# Recognition of SpoVG by a nanobody

The target is the putative septation protein SpoVG from Thermoanaerobacter sp.

Target sequence: MEITDVRVRKLNEEGKMKAVVSVTFDNEFVVHDIKVIEGQNGLFIAMPSRKTPEGEFKDIAHPINSDTRNKLQSAILKEYEKAKEQEAAHKE

Starting nanobody: QVQLVESGGGLVQPGRSLRLSCAASGYTDGYAYEAWYRQAPGKQRELVASIHYDDSTHYADSVKGRFTISRDNGKNTVYLQMNSLKPEDTAVYYCNVGGYGYWGQGTQVTVSS

Predicted complex (target, then binder):
């Protein structure tokens, strides 16, 4: 399963949620609403989730192993940094 | 690989306190959702407390005002402070991250006089 497109849909400068992204797999399947979150140890990704009436958050799509999660996170964070740099360059 | 290690359980008298810890390893960048569950003998596993990346929290009615969930993202550790413990709190306590079906062995909390 190949990551074939990563698009940064929204950039936020304030708060812990820094970006909203979409990822396309094999040019065939897209997952929307993946978030880039700033934690104390750096950036990580949060998959799209639903909140249950009991107050749980359950991912509606997620990687099932660490290699896939790391591959996905690396691709998203690379594109996030590029988008952030491009926005900064346009403001100058 | 994500590995979850719960600790801090024990045998305590009613009215006492315990603090549970959950250390996550193998994936250390953080989680959007972290939670504590418990399962008493013969009962279903139930949500006790949860915390979201925006610091919003949720508690089961039976523990509100007595239990507090917190985290230290610098150490990828989530905590459950349990005050005013009751015999009804006797259970195995499990932590969970990301809302997935990964469960450790848990930590036993026994509240008995």
């Amino acid at each position: 399963m190949e990551i074939t497109d990563v698009r940064v849909r929204k950039l936020n400068e304030e708060g812990k949620m820094k970006a909203v992204v979409s990822v396309t797999f094999d040019n065939e399947f897209v997952v929307h609403d993946i978030k880039v979150i700033e934690g104390q140890n750096g950036l990580f990704i949060a998959m799209p989730s639903r909140k249950t009436p009991e107050g749980e958050f359950k991912d509606i799509a997620h990687p099932i192993n660490s290699d896939t999660r790391n591959k996905l996170q690396s691709a998203i964070l690379k594109e996030y940094e590029k988008a952030k740099e491009q926005e900064a360059a346009h403001k100058e | 690989q994500v590995q979850l290690v719960e600790s801090g359980g024990g045998l305590v008298q009613p009215g006492r306190s315990l603090r549970l810890s959950c250390a996550a390893s193998g994936y250390t960048d953080g989680y959007a959702y972290e939670a504590w569950y418990r399962q008493a003998p013969g009962k279903q596993r139930e949500l006790v407390a949860s915390i979201h990346y925006d610091d919003s929290t949720h508690y089961a009615d039976s523990v509100k005002g007595r239990f507090t969930i917190s985290r230290d993202n610098g150490k990828n550790t989530v905590y459950l402070q349990m005050n005013s413990l009751k015999p009804e709190d006797t259970a195995v306590y499990y932590c969970n991250v990301g809302g997935y079906g990964y469960w450790g062995q848990g930590t036993q909390v026994t509240v008995s006089s």

Numbering is sequential along each chain, not by an antibody scheme. The site on SpoVG spans a strand from Gly55 to Asp59, a loop bearing His62, and a helix presenting Ser66, Arg69 and Gln73. It also includes Lys16 and the nonpolar Met17, Ile37 and Phe44.

Structures and outcomes alike come from computational prediction, not measurement. Each step alters the incumbent, the best design so far, and its changes carry forward only if the variant ranks higher.

## Step 1: Y53M + Y100W

Binder Tyr53, in CDR2, rests on target Ile37, while Tyr100, in CDR3, hydrogen-bonds to target Asp59 and lies against His62. The variant's predicted affinity sinks below the incumbent's. No reliable binding geometry emerges, and neither change can be blamed alone.

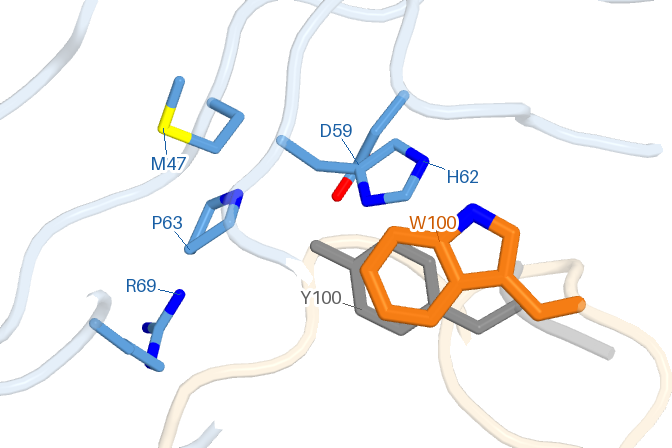
Y100W is shown with the old side chain gray, the new one orange, and target residues, including Asp59 and His62, blue. Dashes in these pictures mark polar contacts in a single prediction; the description keeps to bonds found in a majority of the models.

## Step 2: G26L

Binder Gly26, in CDR1, has no lasting contact with SpoVG. What is modeled here is G26L, and it appears to leave binding about the same. The leucine only grazes target Ser66, probably burying too little surface to matter.

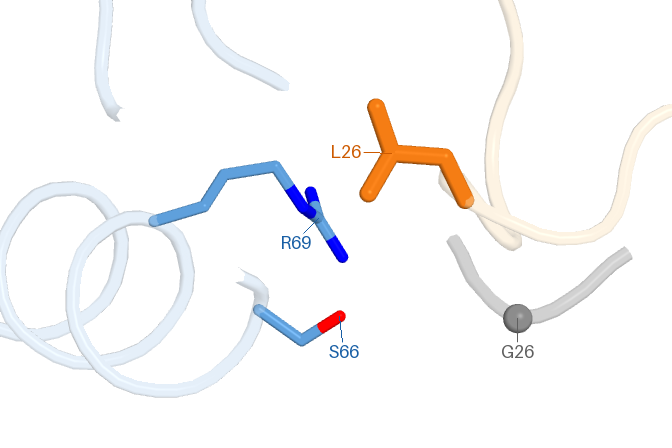
G26L is shown near target Ser66 and Arg69, with the old binder laid onto the new pose.

## Step 3: Y27T + Y53F

Binder Tyr27, in CDR1, hydrogen-bonds to target Gln73, and binder Tyr53 meets target Ile37. In this variant, predicted recognition is essentially unchanged.

Thr27 makes no steady contact, but Phe53 reaches target Met17 as well as Ile37. Binder Tyr33 trades packing against target Glu56 for a hydrogen bond to the Phe57 backbone. Gains and losses may cancel.

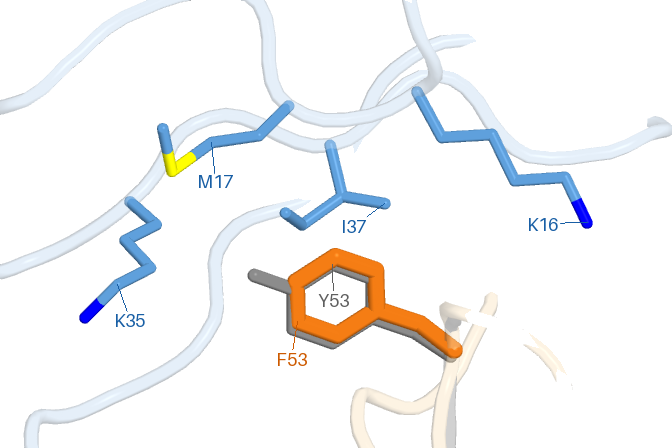
Y53F is shown among target Lys16, Met17, Lys35 and Ile37.

## Step 4: G26L + Y100Q

Binder Gly26 lacks a steady partner, whereas Tyr100 engages target Asp59 and His62. As a result of G26L + Y100Q, predicted affinity is gained, and the variant becomes the incumbent.

Gln100 keeps the tyrosine's hydrogen bond and packing, and Leu26 settles against target Ser66. Binder Asp29 gains a salt bridge to target Arg69, and binder Gly98 pairs backbone to backbone with target Asp59. Since G26L alone is neutral, the glutamine probably matters, perhaps jointly with the leucine. Its slimmer side chain may let CDR3 approach the strand.

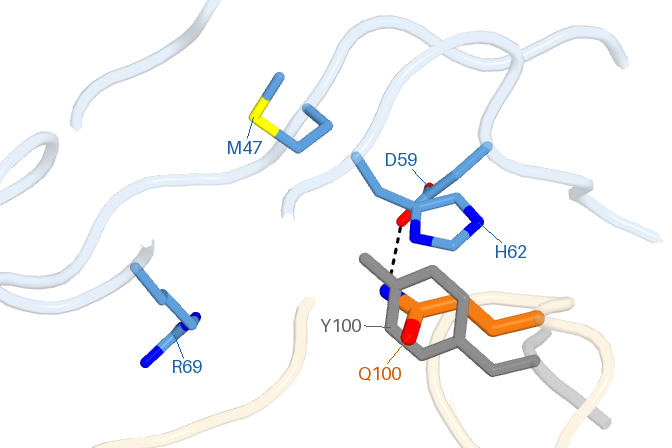
Y100Q is shown with target Asp59, His62 and Arg69.

## Step 5: Y27F + A32L + Y102N

Binder Tyr27 now lies against target Ser66 and Arg69, binder Ala32 brushes target Phe44 and Ala46, and binder Tyr102 meets target His62. The variant's predicted affinity sinks far below the incumbent's. Its placement is uncertain. Leucine may crowd the strands, or asparagine may forfeit useful aromatic packing.

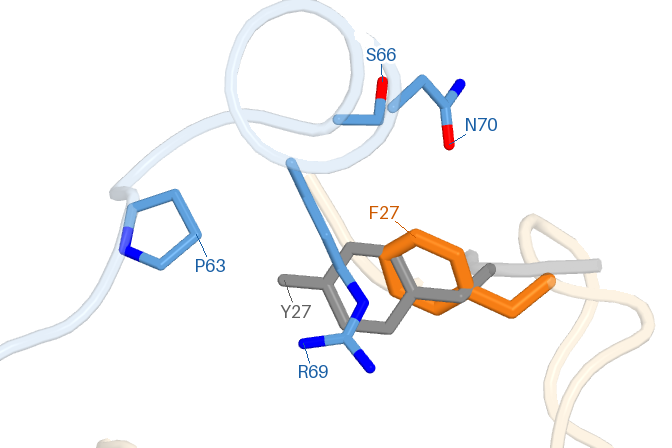
Y27F is shown beside target Ser66, Arg69 and Asn70.

## Step 6: G30Y

Binder Gly30, in CDR1, hydrogen-bonds through its backbone to target Arg69. When modeled, G30Y appears to impair binding severely, leaving no dependable complex. Glycine takes little room and allows unusual backbone angles, either of which this loop may need.

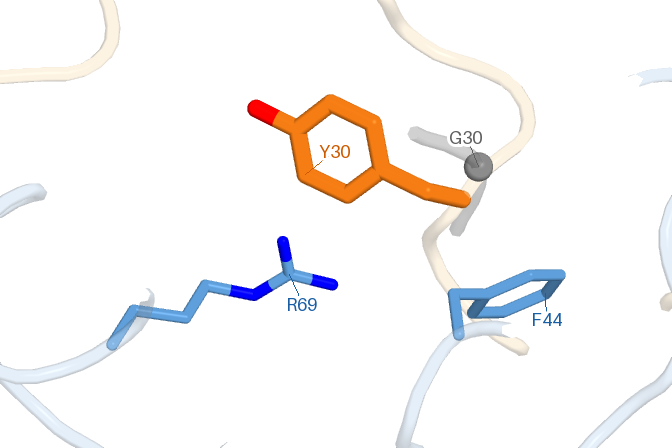
G30Y is shown near target Phe44 and Arg69, with the variant laid onto the earlier pose.

## Step 7: D29V + H58N + Q100Y

Binder Asp29 touches target Phe44, forms a salt bridge with Arg69 and hydrogen-bonds to Gln73. Binder His58 skims target Glu54, and binder Gln100 engages target Asp59 and His62. In this variant, predicted recognition is much poorer. With no trustworthy geometry, losing aspartate's polar bonds and restoring the bulky tyrosine are both plausible causes.

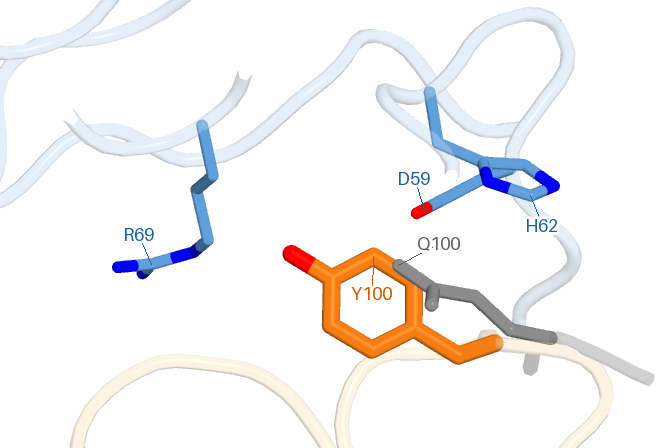
Q100Y is shown with target Asp59, His62 and Arg69.

## Step 8: Y27P + Y31R + G98A

In the binder, Tyr27 leans on the target helix, Tyr31 grazes target Phe44, and Gly98 bonds to target Asp59's backbone. As a result of these changes, much predicted affinity is lost. The pose is unresolved, but proline could distort CDR1, and arginine brings charge toward a nonpolar ring.

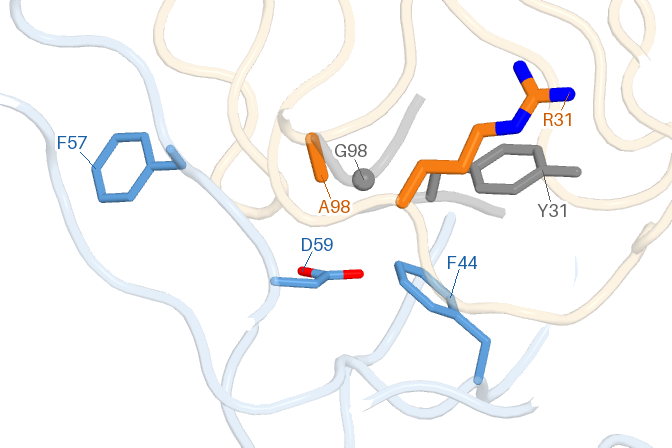
G98A and Y31R are shown with target Phe44, Phe57 and Asp59.

## Step 9: Y27D + G30V + G98K

Binder Tyr27 and Gly30 both contact target Arg69, while binder Gly98 pairs with target Asp59. The variant's expected affinity falls far below the incumbent's, and no clear pose forms. Replacing Gly30 is a likely contributor, given step 6, though the other changes may add harm.

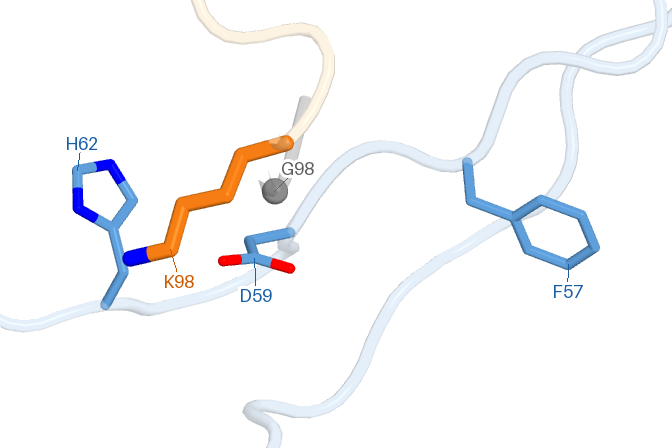
G98K is shown with target Phe57, Asp59 and His62.

## Step 10: Y27W + Y31F

Binder Tyr27 covers target Ser66 and Arg69, and binder Tyr31 lightly touches target Phe44. The modeled pair appears to impair binding.

Trp27 keeps only the Arg69 contact, Phe31 still grazes Phe44, and binder Asp29 loses its salt bridge. A looser hold on the helix may be responsible.

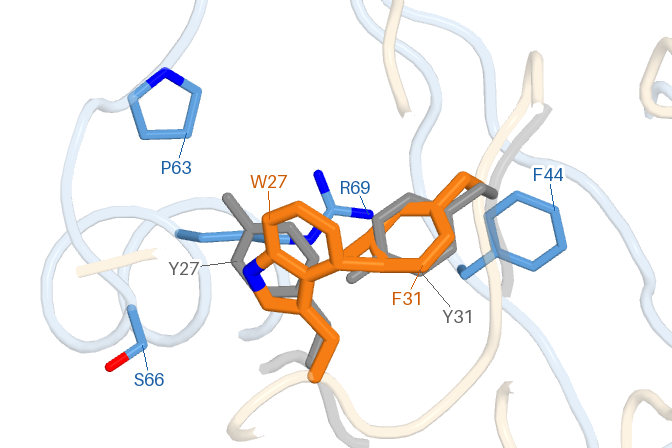
Y27W and Y31F are shown with target Phe44, Ser66 and Arg69.

## Step 11: G30Y + Q100Y

Binder Gly30 bonds to target Arg69, and binder Gln100 to target Asp59. In this variant, computed recognition is much poorer, with no settled arrangement. G30Y alone could account for that, and restoring Tyr100 brings no rescue.

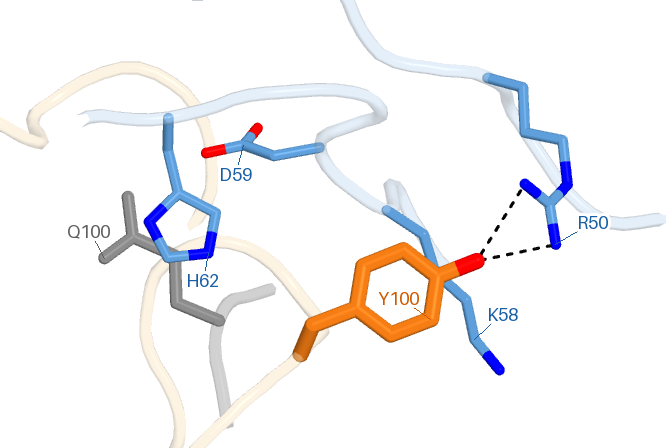
Q100Y is shown among target Arg50, Lys58, Asp59 and His62.

## Step 12: G30V + Y33F + Y53F

Binder Gly30 bonds to target Arg69, binder Tyr33 lies on target Glu56 and Phe57, and binder Tyr53 meets target Lys16, Met17 and Ile37. These changes cost much of the predicted affinity. The binder cannot be placed reliably, and suspicion again falls on losing Gly30, although Y33F is not tested separately.

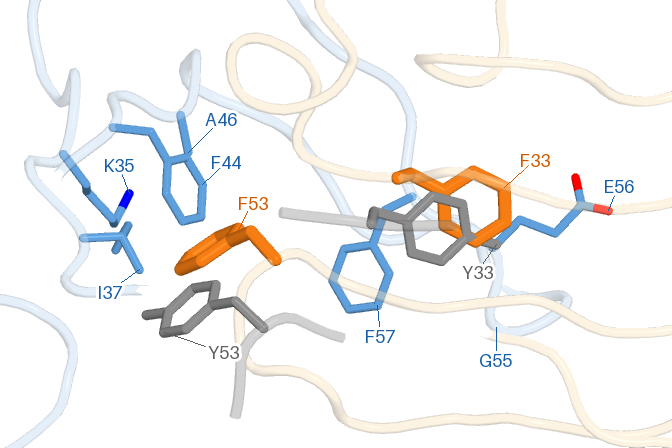
Y53F and Y33F are shown with target Ile37, Glu56 and Phe57.

## Step 13: D55K + G99N

Binder Asp55, in CDR2, forms a salt bridge with target Lys16, while binder Gly99 skims the target strand from Phe57 to Asp59. The variant's predicted affinity drops far below the incumbent's, and its geometry is uncertain. The new lysine may repel Lys16, and asparagine may crowd the strand.

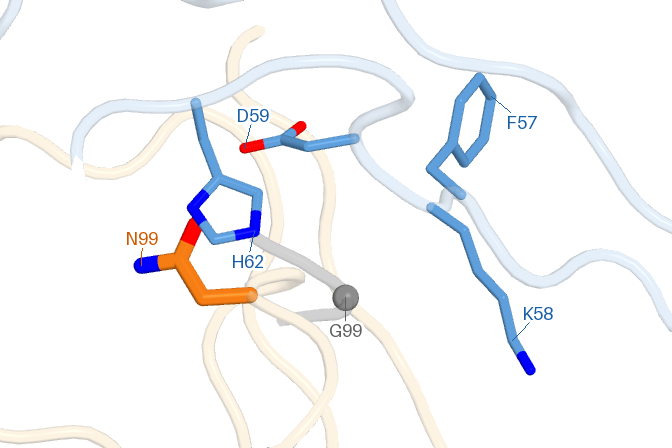
G99N is shown near target Phe57, Lys58 and Asp59, with the variant laid onto the earlier pose.

## Step 14: Y31F

Binder Tyr31 makes only glancing contact with target Phe44. Modeled alone, Y31F appears to impair binding and leaves the pose in doubt. The contacts do not explain why removing this hydroxyl matters.

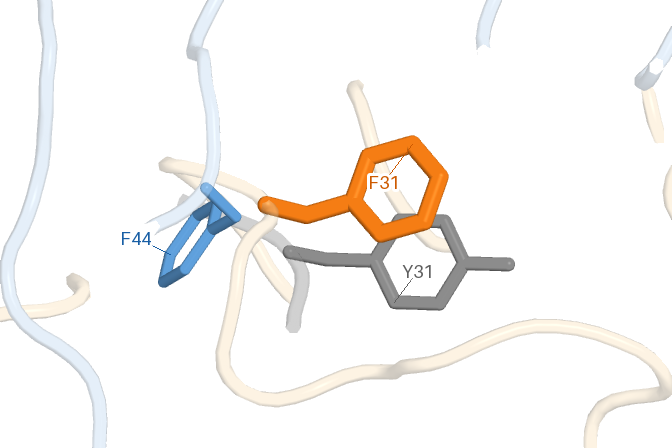
Y31F is shown beside target Phe44, with the variant laid onto the earlier pose.

## Step 15: Y27W + Y31F + G98N

In the binder, Tyr27 rests on the target helix, Tyr31 brushes target Phe44, and Gly98 pairs with target Asp59. In this variant, predicted recognition is better, and all three changes enter the incumbent.

Trp27 lies on target Arg69, Phe31 stays marginal, and Asn98 keeps the backbone bond. Binder Asn73 gains contact with target Gln40, while binder Asp29 leaves target Phe44. Only G98N separates this variant from step 10, so it earns the credit in this background. It adds no contact of its own and may instead steady CDR3.

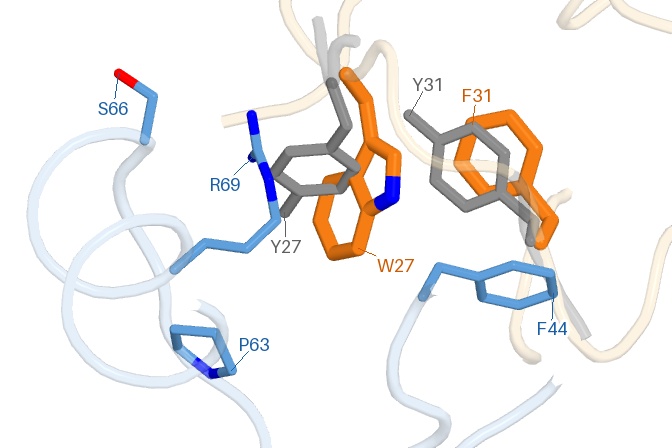
Y27W and Y31F are shown with target Phe44, Pro63, Ser66 and Arg69.

## Step 16: D29G

In the incumbent, binder Asp29 hydrogen-bonds to target Gln73. As a result of D29G, predicted affinity is gained, and the change is kept.

Gly29 merely brushes target Phe44, but neighboring binder Thr28 gains a backbone hydrogen bond to target Arg69. Glycine probably lets CDR1 turn its main chain toward the helix, repaying the lost bond.

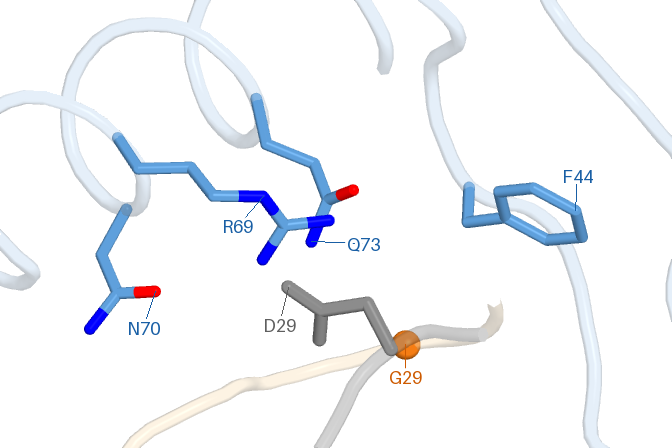
D29G is shown with target Phe44, Arg69 and Gln73.

## Step 17: H58F + G99S

Binder His58 scarcely reaches target Glu54, and binder Gly99 skims target Phe57, Lys58 and Asp59. The variant's predicted affinity sinks far below the incumbent's.

Binder Phe58 covers target Glu54 and Gly55, and Ser99 bonds to target Phe57's backbone and touches Lys58. However, target Asp59 loses both its backbone bond with binder Asn98 and its packing with Gln100. The added contacts probably cannot repay that disruption, though neither change is isolated.

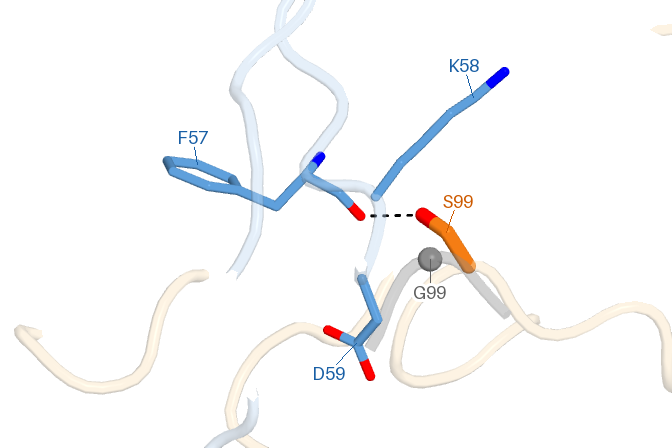
G99S is shown against target Phe57, Lys58 and Asp59.

## What SpoVG wants from a binder

The best design comes from step 16 and carries G26L + Y27W + D29G + Y31F + G98N + Y100Q. It is predicted to bind far better than the start, with a confidently modeled interface.

Final nanobody: QVQLVESGGGLVQPGRSLRLSCAASLWTGGFAYEAWYRQAPGKQRELVASIHYDDSTHYADSVKGRFTISRDNGKNTVYLQMNSLKPEDTAVYYCNVNGQGYWGQGTQVTVSS

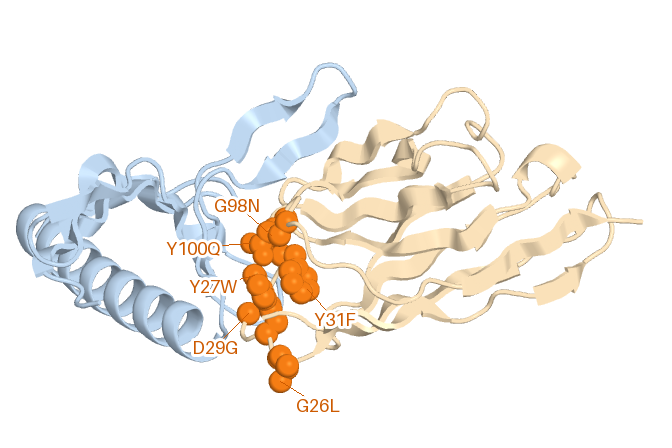
The final complex is shown with the target pale blue, the binder pale orange, and side chains that differ from the start as orange spheres.

The predictions favor a CDR3 whose backbone pairs with target Asp59, with asparagine at binder position 98, glutamine rather than a large ring at 100, and Tyr102 against target His62. At the helix they favor a CDR1 that lays an aromatic residue at 27 on target Arg69, offers backbone hydrogen bonds from 26 and 28, and has glycines at 29 and 30.

Elsewhere, the favored binder keeps the rings of Tyr33 and His52 on target Phe57, framework Tyr37 and Leu47 on target Glu56, an aromatic residue at 53 on target Met17 and Ile37, and acidic Asp55 opposite target Lys16.

The clearest thing to avoid is bulk at binder position 30, and Y31F is unfavorable on its own. Side chains at 99 and positive charge at 55 are also suspect, though tested only in combinations. The predictions favor preserving backbone hydrogen bonds over adding side-chain contacts at their expense.